# Designing an antibody Fv against an anti-sigma factor antagonist

The target is an anti-sigma factor antagonist: MSVNTQVSADGQKLTISIKGRFDFAKHQAFRDSFGQVDNQRLNAIVVDLKEVTYLDSSALGMLLLLRDHAGGDDSDVRLVNSSSDVRKILAISNFDKLFDIS

The starting Fv, with heavy and light chains each numbered sequentially: VH: QVQLVQSGAEVKKPGASVKVSCKASGYTFTSHNINWVRQAPGQGLEWMGWIRPSNGGTDYAQKVQGRVTMTADTSTSTAYMDLRSLRSDDTAVYYCARIYVDKRRLSEGVWGQGTTVTVSS VL: DIVMTQTPLSLSVTPGQPASISCKSSQSLNPYDKKVSLYWYLQKPGQPPQLLIYEVSNRYSGVPDRFSGSGSGTDFTLKISRVEAEDVGIYYCMQLEFAPGTFGQGTKVEIK

Computed backbone of the complex, before any changes:
């Protein structure tokens, strides 16, 4: 599956794993991945980018939508395992000011 | 101050049921799951499951699946754990706990004081 | 289920000396996320567990800085730089990364 989810044992952390191109083609699957999580204000969300080969501006917009869903400035959204190319895109977009990136 | 206060000790016979309450205060009850953990005498800790008060969702450990029901009453900020078909090996201290910690929101990890359930014939 | 294996199961420590407790998981707890749901608790006789460390290495509020946690993947460690009399009890690691949540067997810490 190109977008997969895992919920932690206590139900408080959602992990979204993306495979391949993270672009507009994944829009619906990405929205569905967090749309099923009830009352997101206190959940931690991890976006695992290990298998992402390409990331464009629509993906950046989807990540911002996720952040707003998770509570904006009060959110705990983490972007992990980005490649050097993806990390550069995130840095140019100042996403390190909005997300925990590692 | 976040608190979880549990109902008192229970003595039961095999085959009976027990319902333990866990009253929350000092926070928005629907903001965190309530976990249930038990500890048999002289034994370690065993996770039983959780209830999400905001929607009634649950997840149960396989060992107690089919015998446990966890519920939440948001009007009284109280979670309940109902364990049926009791056996002697259900003798334990039962804890409710709010485990998730979010340092950005000053979220606290809190355990109830424990409820001793003794199952004996 | 993920088995959490603690070593040692018991240790006696001279006051002021360090202690180290290992917790190993039967499968990796996401080695790329340093904030996995791995917790350390202290349980004193007749009391509920007290949280010491959350998310591998974060000290909970009010926990002295002589306590530290580290690790990733399958290997996690709790260290006490100088054991004091108030540190006596049973220490548990717990993972909540993958359902069902599981605890280690506990490590009893005593003062010599």
């Amino acid at each position: 599956m190109s977008v997969n989810t895992q919920v932690s044992a206590d139900g408080q952390k959602l992990t979204i794993s993306i495979k391949g191109r993270f672009d507009f083609a994944k829009h619906q699957a990405f929205r569905d991945s967090f749309g099923q999580v009830d009352n997101q204000r206190l959940n931690a969300i991890v976006v695992d980018l290990k298998e992402v080969t390409y990331l464009d501006s629509s993906a950046l917009g989807m990540l911002l939508l996720l952040r707003d869903h998770a509570g904006g400035d009060d959110s705990d959204v983490r972007l992990v395992n980005s490649s050097s190319d993806v990390r550069k895109i995130l840095a140019i977009s100042n996403f390190d000011k909005l997300f925990d990136i590692s | 101050q976040v608190q979880l206060v549990q109902s008192g000790a229970e003595v039961k016979k095999p085959g009976a049921s027990v319902k333990v309450s866990c009253k929350a205060s000092g926070y928005t009850f629907t903001s965190h799951n309530i976990n249930w953990v038990r500890q048999a005498p002289g034994q370690g800790l065993e996770w039983m499951g959780w209830i999400r008060p905001s929607n009634g969702g649950t997840d149960y450990a396989q060992k107690v699946q089919g015998r446990v029901t966890m519920t939440a009453d948001t009007s009284t900020s109280t979670a309940y754990m109902d364990l049926r078909s009791l056996r002697s090996d259900d003798t334990a201290v039962y804890y409710c706990a709010r485990i998730y910690v979010d340092k950005r929101r000053l979220s606290e990890g809190v355990w109830g004081q424990g409820t001793t359930v003794t199952v004996s014939s | 289920d993920i088995v959490m294996t603690q070593t040692p199961l018991s240790l006696s420590v001279t006051p002021g000396q360090p202690a180290s407790i290992s917790c190993k998981s039967s499968q990796s707890l996401n080695p790329y996320d340093k904030k996995v749901s791995l917790y350390w608790y202290l349980q004193k006789p007749g009391q509920p567990p007290q949280l010491l460390i959350y998310e591998v290495s974060n000290r909970y509020s009010g926990v002295p800085d002589r306590f530290s946690g580290s690790g990733s993947g399958t290997d996690f460690t709790l260290k006490i730089s100088r054991v004091e009399a108030e540190d006596v009890g049973i220490y548990y690691c717990m993972q909540l990364e993958f359902a069902p949540g599981t605890f280690g067997q506990g490590t009893k810490v005593e003062i010599k």

All structures here are predicted, and the binding outcomes are computed from them rather than measured.

## Light-chain loops along target residues 8 to 13

Problem 1. Light Leu96 in CDR-L3 rests against target Ala9 and Asp10, sharing a backbone hydrogen bond with Ala9. What does mutating leucine 96 to asparagine do?

Solution. Predicted binding is improved, and this design becomes the running best. Asparagine keeps the backbone bond and adds hydrogen bonds to both the backbone and side chain of target Asp10. An amide probably suits this polar loop better than a hydrocarbon.

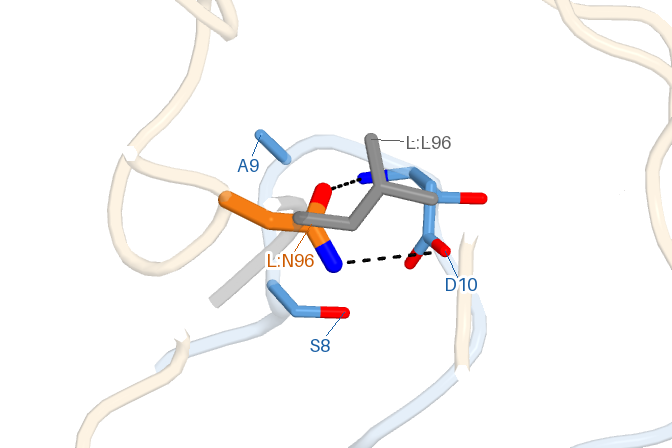
Light leucine 96 (gray) to asparagine (orange), with target Ser8, Ala9 and Asp10 in blue. The close-ups each come from a single predicted structure, whose polar contacts are dashed; only those that persist from model to model count as bonds in the text.

Problem 2. Light Ser37 in CDR-L1 hydrogen-bonds to target Lys13. How does serine 37 to glutamine fare?

Solution. The variant is expected to be a much stronger binder and is carried forward. Glutamine only grazes target Ser8 and Lys13, but Lys13 trades a salt bridge with light Glu97 for one with light Asp33, which also gains contact with target Val46. The benefit may therefore be indirect.

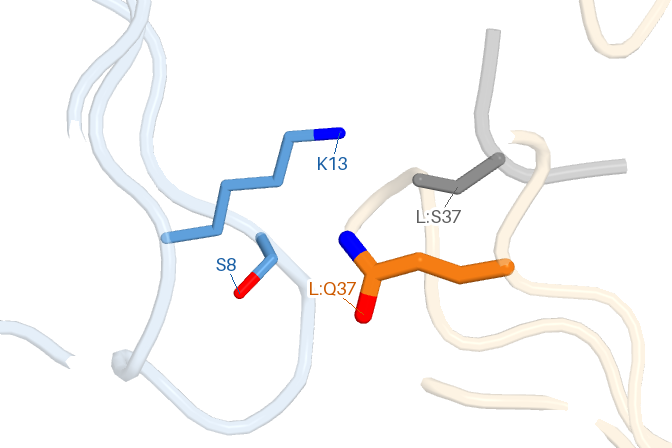
Light serine 37 to glutamine, beside target Ser8 and Lys13.

Problem 3. Light Asn96 hydrogen-bonds to target Ala9 and Asp10. With light Gln37 in place, what follows from mutating asparagine 96 to leucine?

Solution. The modelled interaction gets far weaker, so asparagine stays. Leucine retains the backbone bond to target Ala9 but loses both bonds to Asp10, supporting the idea that these polar contacts matter.

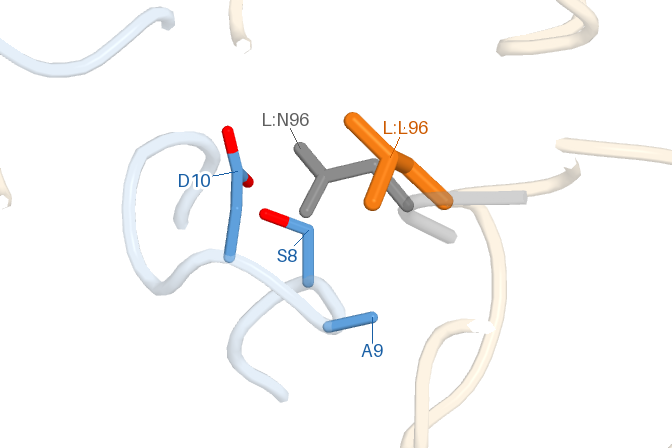
Light asparagine 96 to leucine, with target Ser8, Ala9 and Asp10.

## Around the target's charged residues

Problem 4. Light Asp33 forms salt bridges with target Lys13 and Arg78 and touches Val46. What is the effect of aspartate 33 to methionine?

Solution. The mutation is expected to reduce affinity and is dropped. Methionine merely brushes target Val46, Asp48 and Asn81. Being neutral, it cannot replace either salt bridge, which is the likely cost.

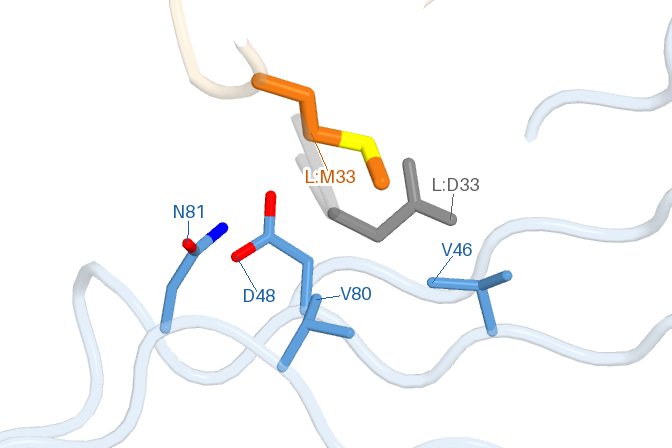
Light aspartate 33 to methionine near target Val46, Asp48 and Asn81, with the old binder overlaid on the new pose.

Problem 5. Heavy Arg105 in CDR-H3 hydrogen-bonds to the backbone of target Asp74. What happens on mutating arginine 105 to threonine?

Solution. Predicted binding is essentially unchanged, and the running best stands. Threonine gives up that bond and lies against target Asp76, suggesting the bond is dispensable or the new contact offsets it.

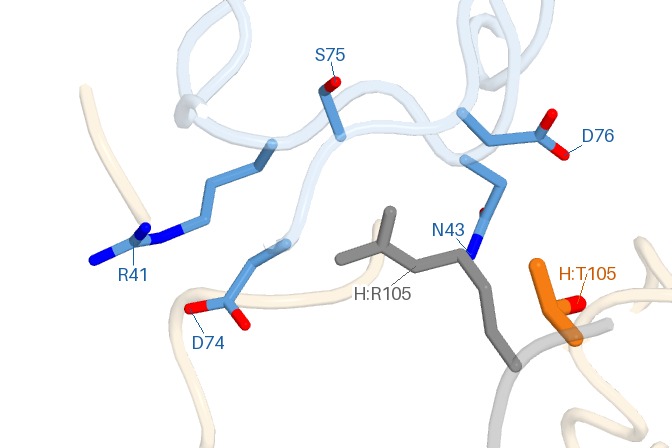
Heavy arginine 105 to threonine, near target Asp74, Ser75 and Asp76.

Problem 6. Heavy Arg104 makes salt bridges with target Asp76 and Asp100, close to the like charge of Arg78. How does arginine 104 to asparagine compare?

Solution. It is predicted to bind about equally well and is not adopted. Asparagine scarcely reaches target Asp100. Relief from repulsion by target Arg78 may balance the lost salt bridges.

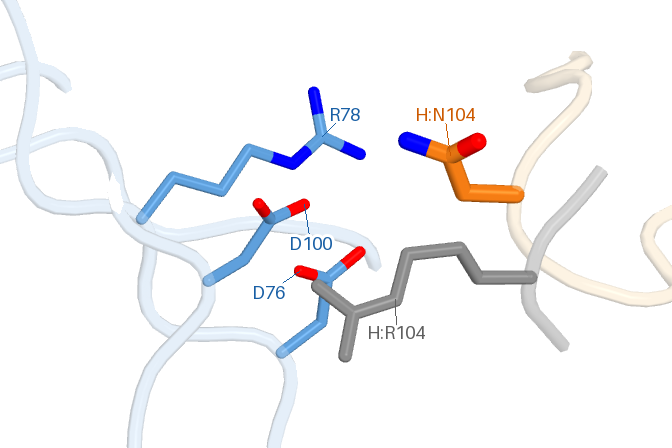
Heavy arginine 104 to asparagine, with target Asp76, Arg78 and Asp100.

## CDR-H1 and CDR-H3

Problem 7. Heavy Thr30 has no lasting contact with the target. What does threonine 30 to alanine do?

Solution. The modelled interaction stays about the same, and threonine is retained. Alanine only skims target Arg41, so this position appears peripheral.

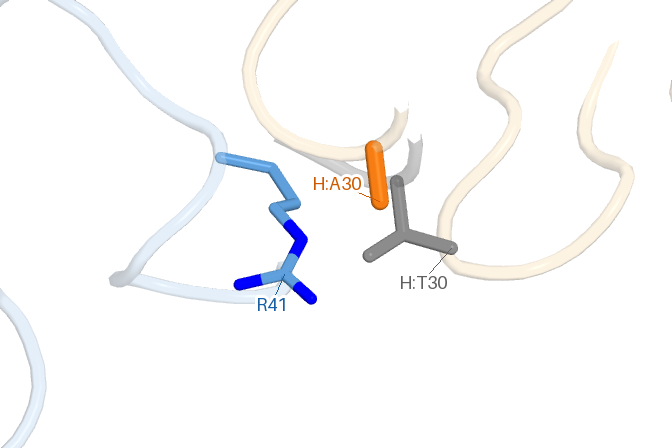
Heavy threonine 30 to alanine, near target Arg41.

Problem 8. Heavy Tyr100 lies against target Gln12, Lys13 and Asn43, while its backbone hydrogen-bonds to Asp10. What comes of tyrosine 100 to histidine?

Solution. This variant is predicted to bind worse and is set aside. The backbone bond survives, but contact with target Lys13 goes, as does a salt bridge between heavy Asp102 and target Arg78. Histidine may unsettle the surrounding loop.

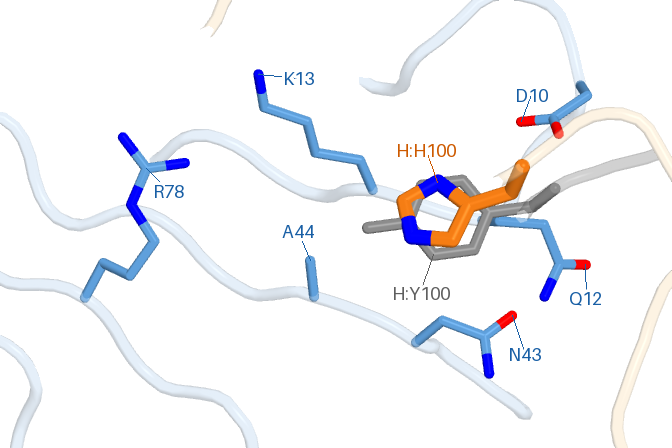
Heavy tyrosine 100 to histidine, among target Asp10, Gln12, Lys13 and Asn43.

## Along CDR-L1 and CDR-L3

Problem 9. Light Pro31 makes only glancing contact with target Lys13. How does proline 31 to tryptophan fare?

Solution. Predicted binding is reduced, so proline remains. Despite its size, tryptophan hardly meets the target, just grazing Asp48, and heavy Tyr100 loses contact with target Lys13. Proline's rigid ring may help shape CDR-L1.

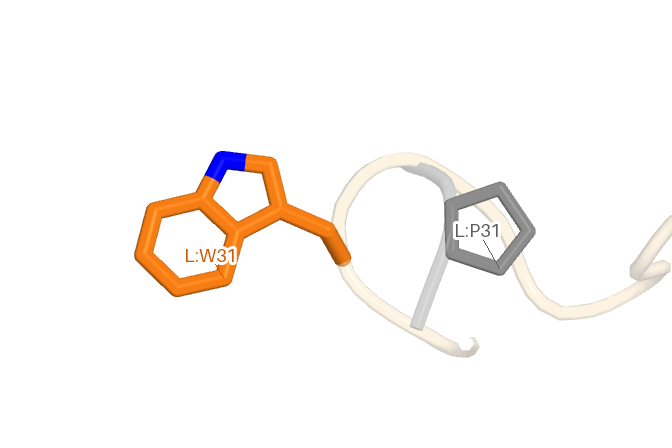
Light proline 31 to tryptophan, with the old binder superimposed on the new pose.

Problem 10. Light Asp33 pairs with target Lys13 and Arg78 and rests on Val46. What follows from aspartate 33 to glutamine?

Solution. The result is expected to be a weaker binder, and aspartate is kept. Glutamine hydrogen-bonds to target Lys13 but forms no salt bridge. Since methionine also falls short, the negative charge is probably what counts.

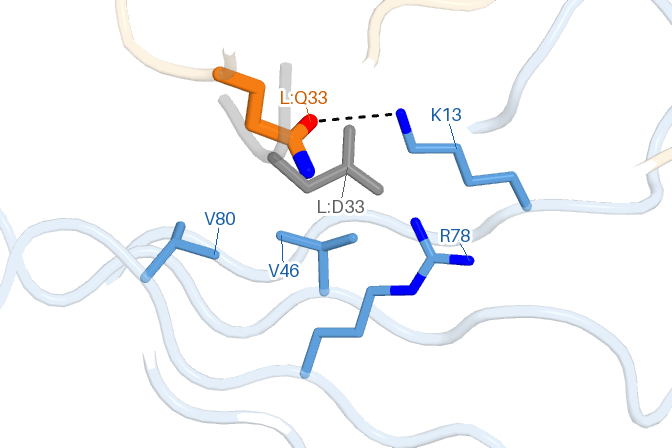
Light aspartate 33 to glutamine, with target Lys13, Val46 and Arg78.

Problem 11. Light Pro31 sits just within reach of target Lys13. What about proline 31 to valine?

Solution. The modelled interaction gets weaker, leaving the running best as it is. Valine finds no consistent target contact. With both a small and a large replacement doing worse, a backbone role for proline looks plausible.

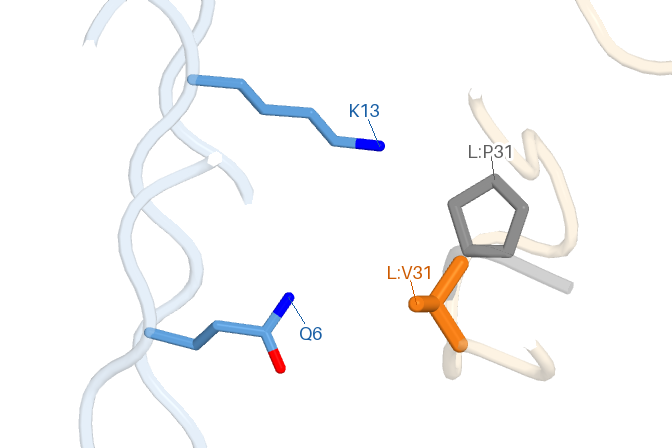
Light proline 31 to valine, near target Gln6 and Lys13.

Problem 12. Light Gly101 in CDR-L3 brushes target Ala9. What does glycine 101 to phenylalanine do?

Solution. It is expected to reduce affinity and is not kept. Phenylalanine presses against target Ala9 and Asp10, so added contact alone is no guarantee of improvement. The ring may crowd this polar site, or the loop may need glycine's flexibility.

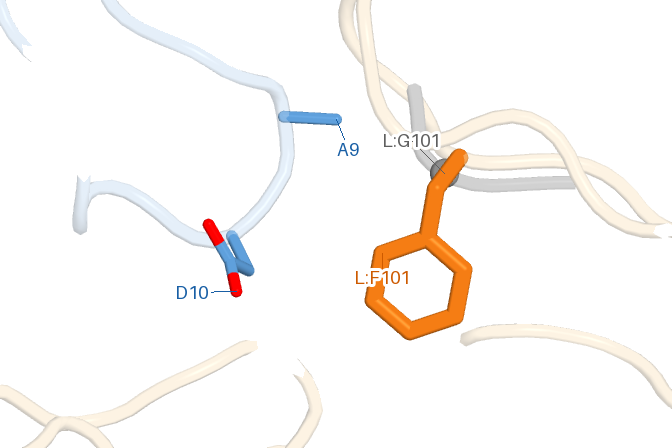
Light glycine 101 to phenylalanine, beside target Ala9 and Asp10.

Problem 13. Light Pro100 also has only faint contact with target Ala9. What is the effect of proline 100 to glycine?

Solution. The design is predicted to bind far worse, and proline stays. Glycine has the same faint contact, so contacts do not explain the drop. Proline possibly holds CDR-L3 in a shape that positions light Asn96.

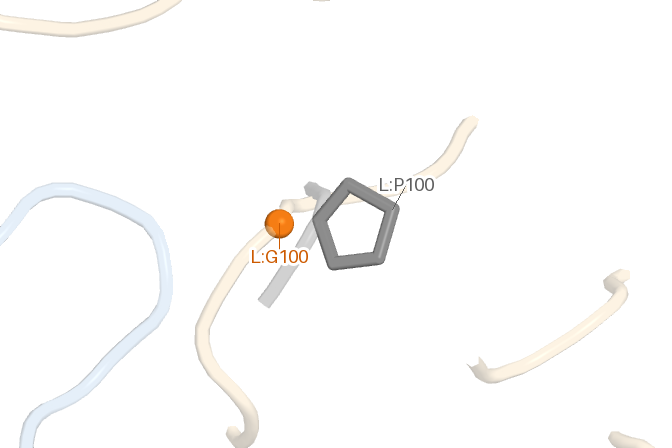
A close view of light proline 100 to glycine.

## Heavy-chain loops at target Asp10 and Gln12

Problem 14. Heavy Tyr100 touches target Gln12, Lys13 and Asn43 and bonds to Asp10 through its own backbone. How does tyrosine 100 to glycine compare?

Solution. Predicted binding is about unchanged, and the running best keeps tyrosine. Glycine's backbone bonds to target Asp10 and Asn43, while heavy Asp102 and Arg105 gain contacts with Asn43. These may compensate for the missing ring, suggesting that histidine's penalty reflects more than the absence of tyrosine.

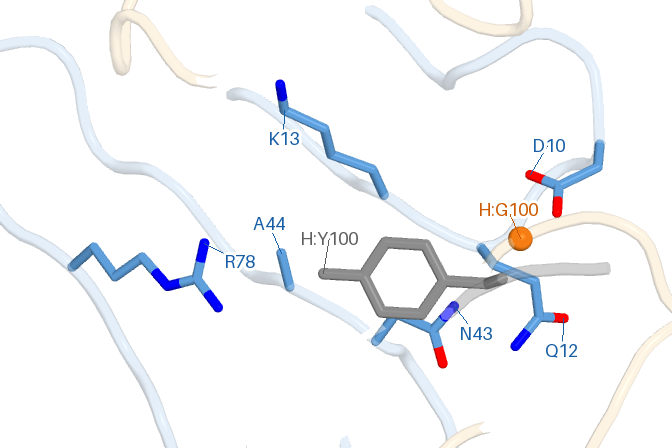
Heavy tyrosine 100 to glycine, among target Asp10, Gln12, Lys13 and Asn43.

Problem 15. Heavy Asn33 in CDR-H1 hydrogen-bonds to the backbone of target Asp10, and to Gln12 through both its own backbone and side chain. What happens with asparagine 33 to histidine?

Solution. Predicted binding is greatly reduced, and the mutation is discarded. The modelled pose is too uncertain to assign new contacts. The bulkier ring may be unable to fit asparagine's hydrogen-bond network.

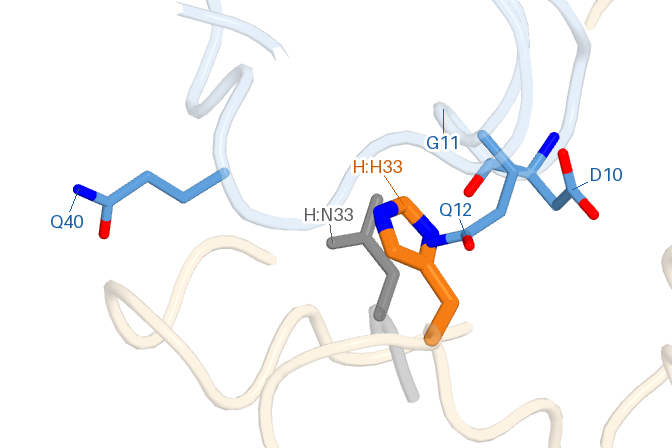
Heavy asparagine 33 to histidine, with target Asp10, Gly11 and Gln12.

## CDR-L1 at target Thr15 and Asp48

Problem 16. Light Tyr32 leans on target Thr15 and Asp48. What does tyrosine 32 to leucine do?

Solution. Expected affinity hardly moves, and leucine is not adopted. It keeps contact with target Asp48 but not Thr15, suggesting that the aromatic ring is unnecessary.

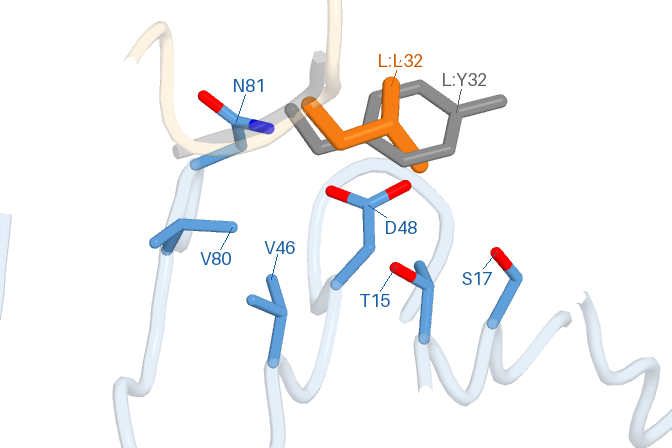
Light tyrosine 32 to leucine, near target Thr15, Asp48 and Asn81.

Problem 17. Starting again from light Tyr32 against target Thr15 and Asp48, what does tyrosine 32 to proline do?

Solution. This mutation is expected to enhance affinity and joins the running best. Proline keeps both contacts, and its backbone gains a hydrogen bond to target Asn81. Its ring may restrain the loop so that the carbonyl can accept that bond.

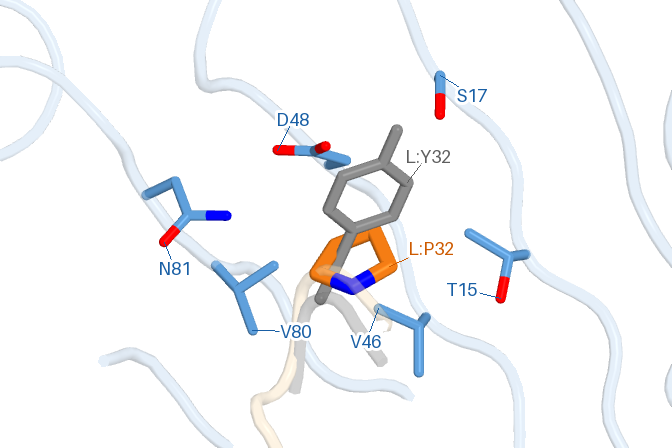
Light tyrosine 32 to proline, near target Thr15, Asp48 and Asn81.

## The interface as a whole

The best design carries three light-chain mutations: tyrosine 32 to proline, serine 37 to glutamine and leucine 96 to asparagine. It is predicted to bind far better than the start, with a confidently modelled interface.

Its sequence: VH: QVQLVQSGAEVKKPGASVKVSCKASGYTFTSHNINWVRQAPGQGLEWMGWIRPSNGGTDYAQKVQGRVTMTADTSTSTAYMDLRSLRSDDTAVYYCARIYVDKRRLSEGVWGQGTTVTVSS VL: DIVMTQTPLSLSVTPGQPASISCKSSQSLNPPDKKVQLYWYLQKPGQPPQLLIYEVSNRYSGVPDRFSGSGSGTDFTLKISRVEAEDVGIYYCMQNEFAPGTFGQGTKVEIK

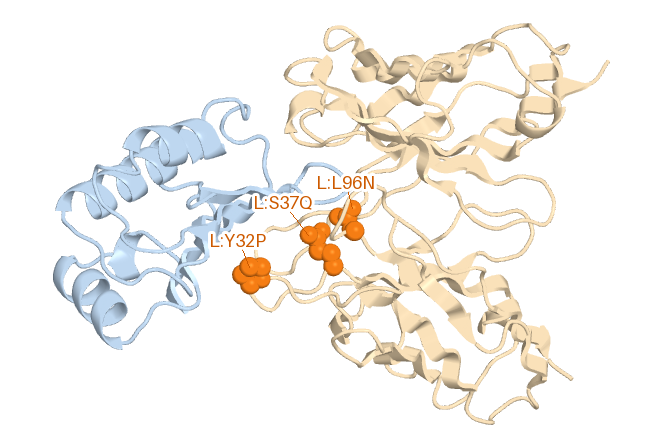
The final complex, with the target pale blue, the binder pale orange and the mutated side chains as orange spheres.

Around the target's loop from Ala9 to Gln12, the predictions favor compact hydrogen-bonding side chains, namely asparagine at light 96 and heavy 33. Heavy Trp50 and Arg52 also bond to this loop's backbone, though no trial tests them. On the neighboring strands, the predictions favor a negative charge at light 33 to pair with target Lys13 and Arg78, glutamine at light 37, and proline at light 32 beside target Asn81.

Heavy 30, 104 and 105 each tolerate the one substitution tried, and heavy 100 accepts glycine but does worse with histidine. The predictions argue against neutralizing light Asp33, placing leucine at light 96, adding a bulky ring at heavy 33 or light 101, and replacing light Pro31 or Pro100, even though these prolines hardly meet the target.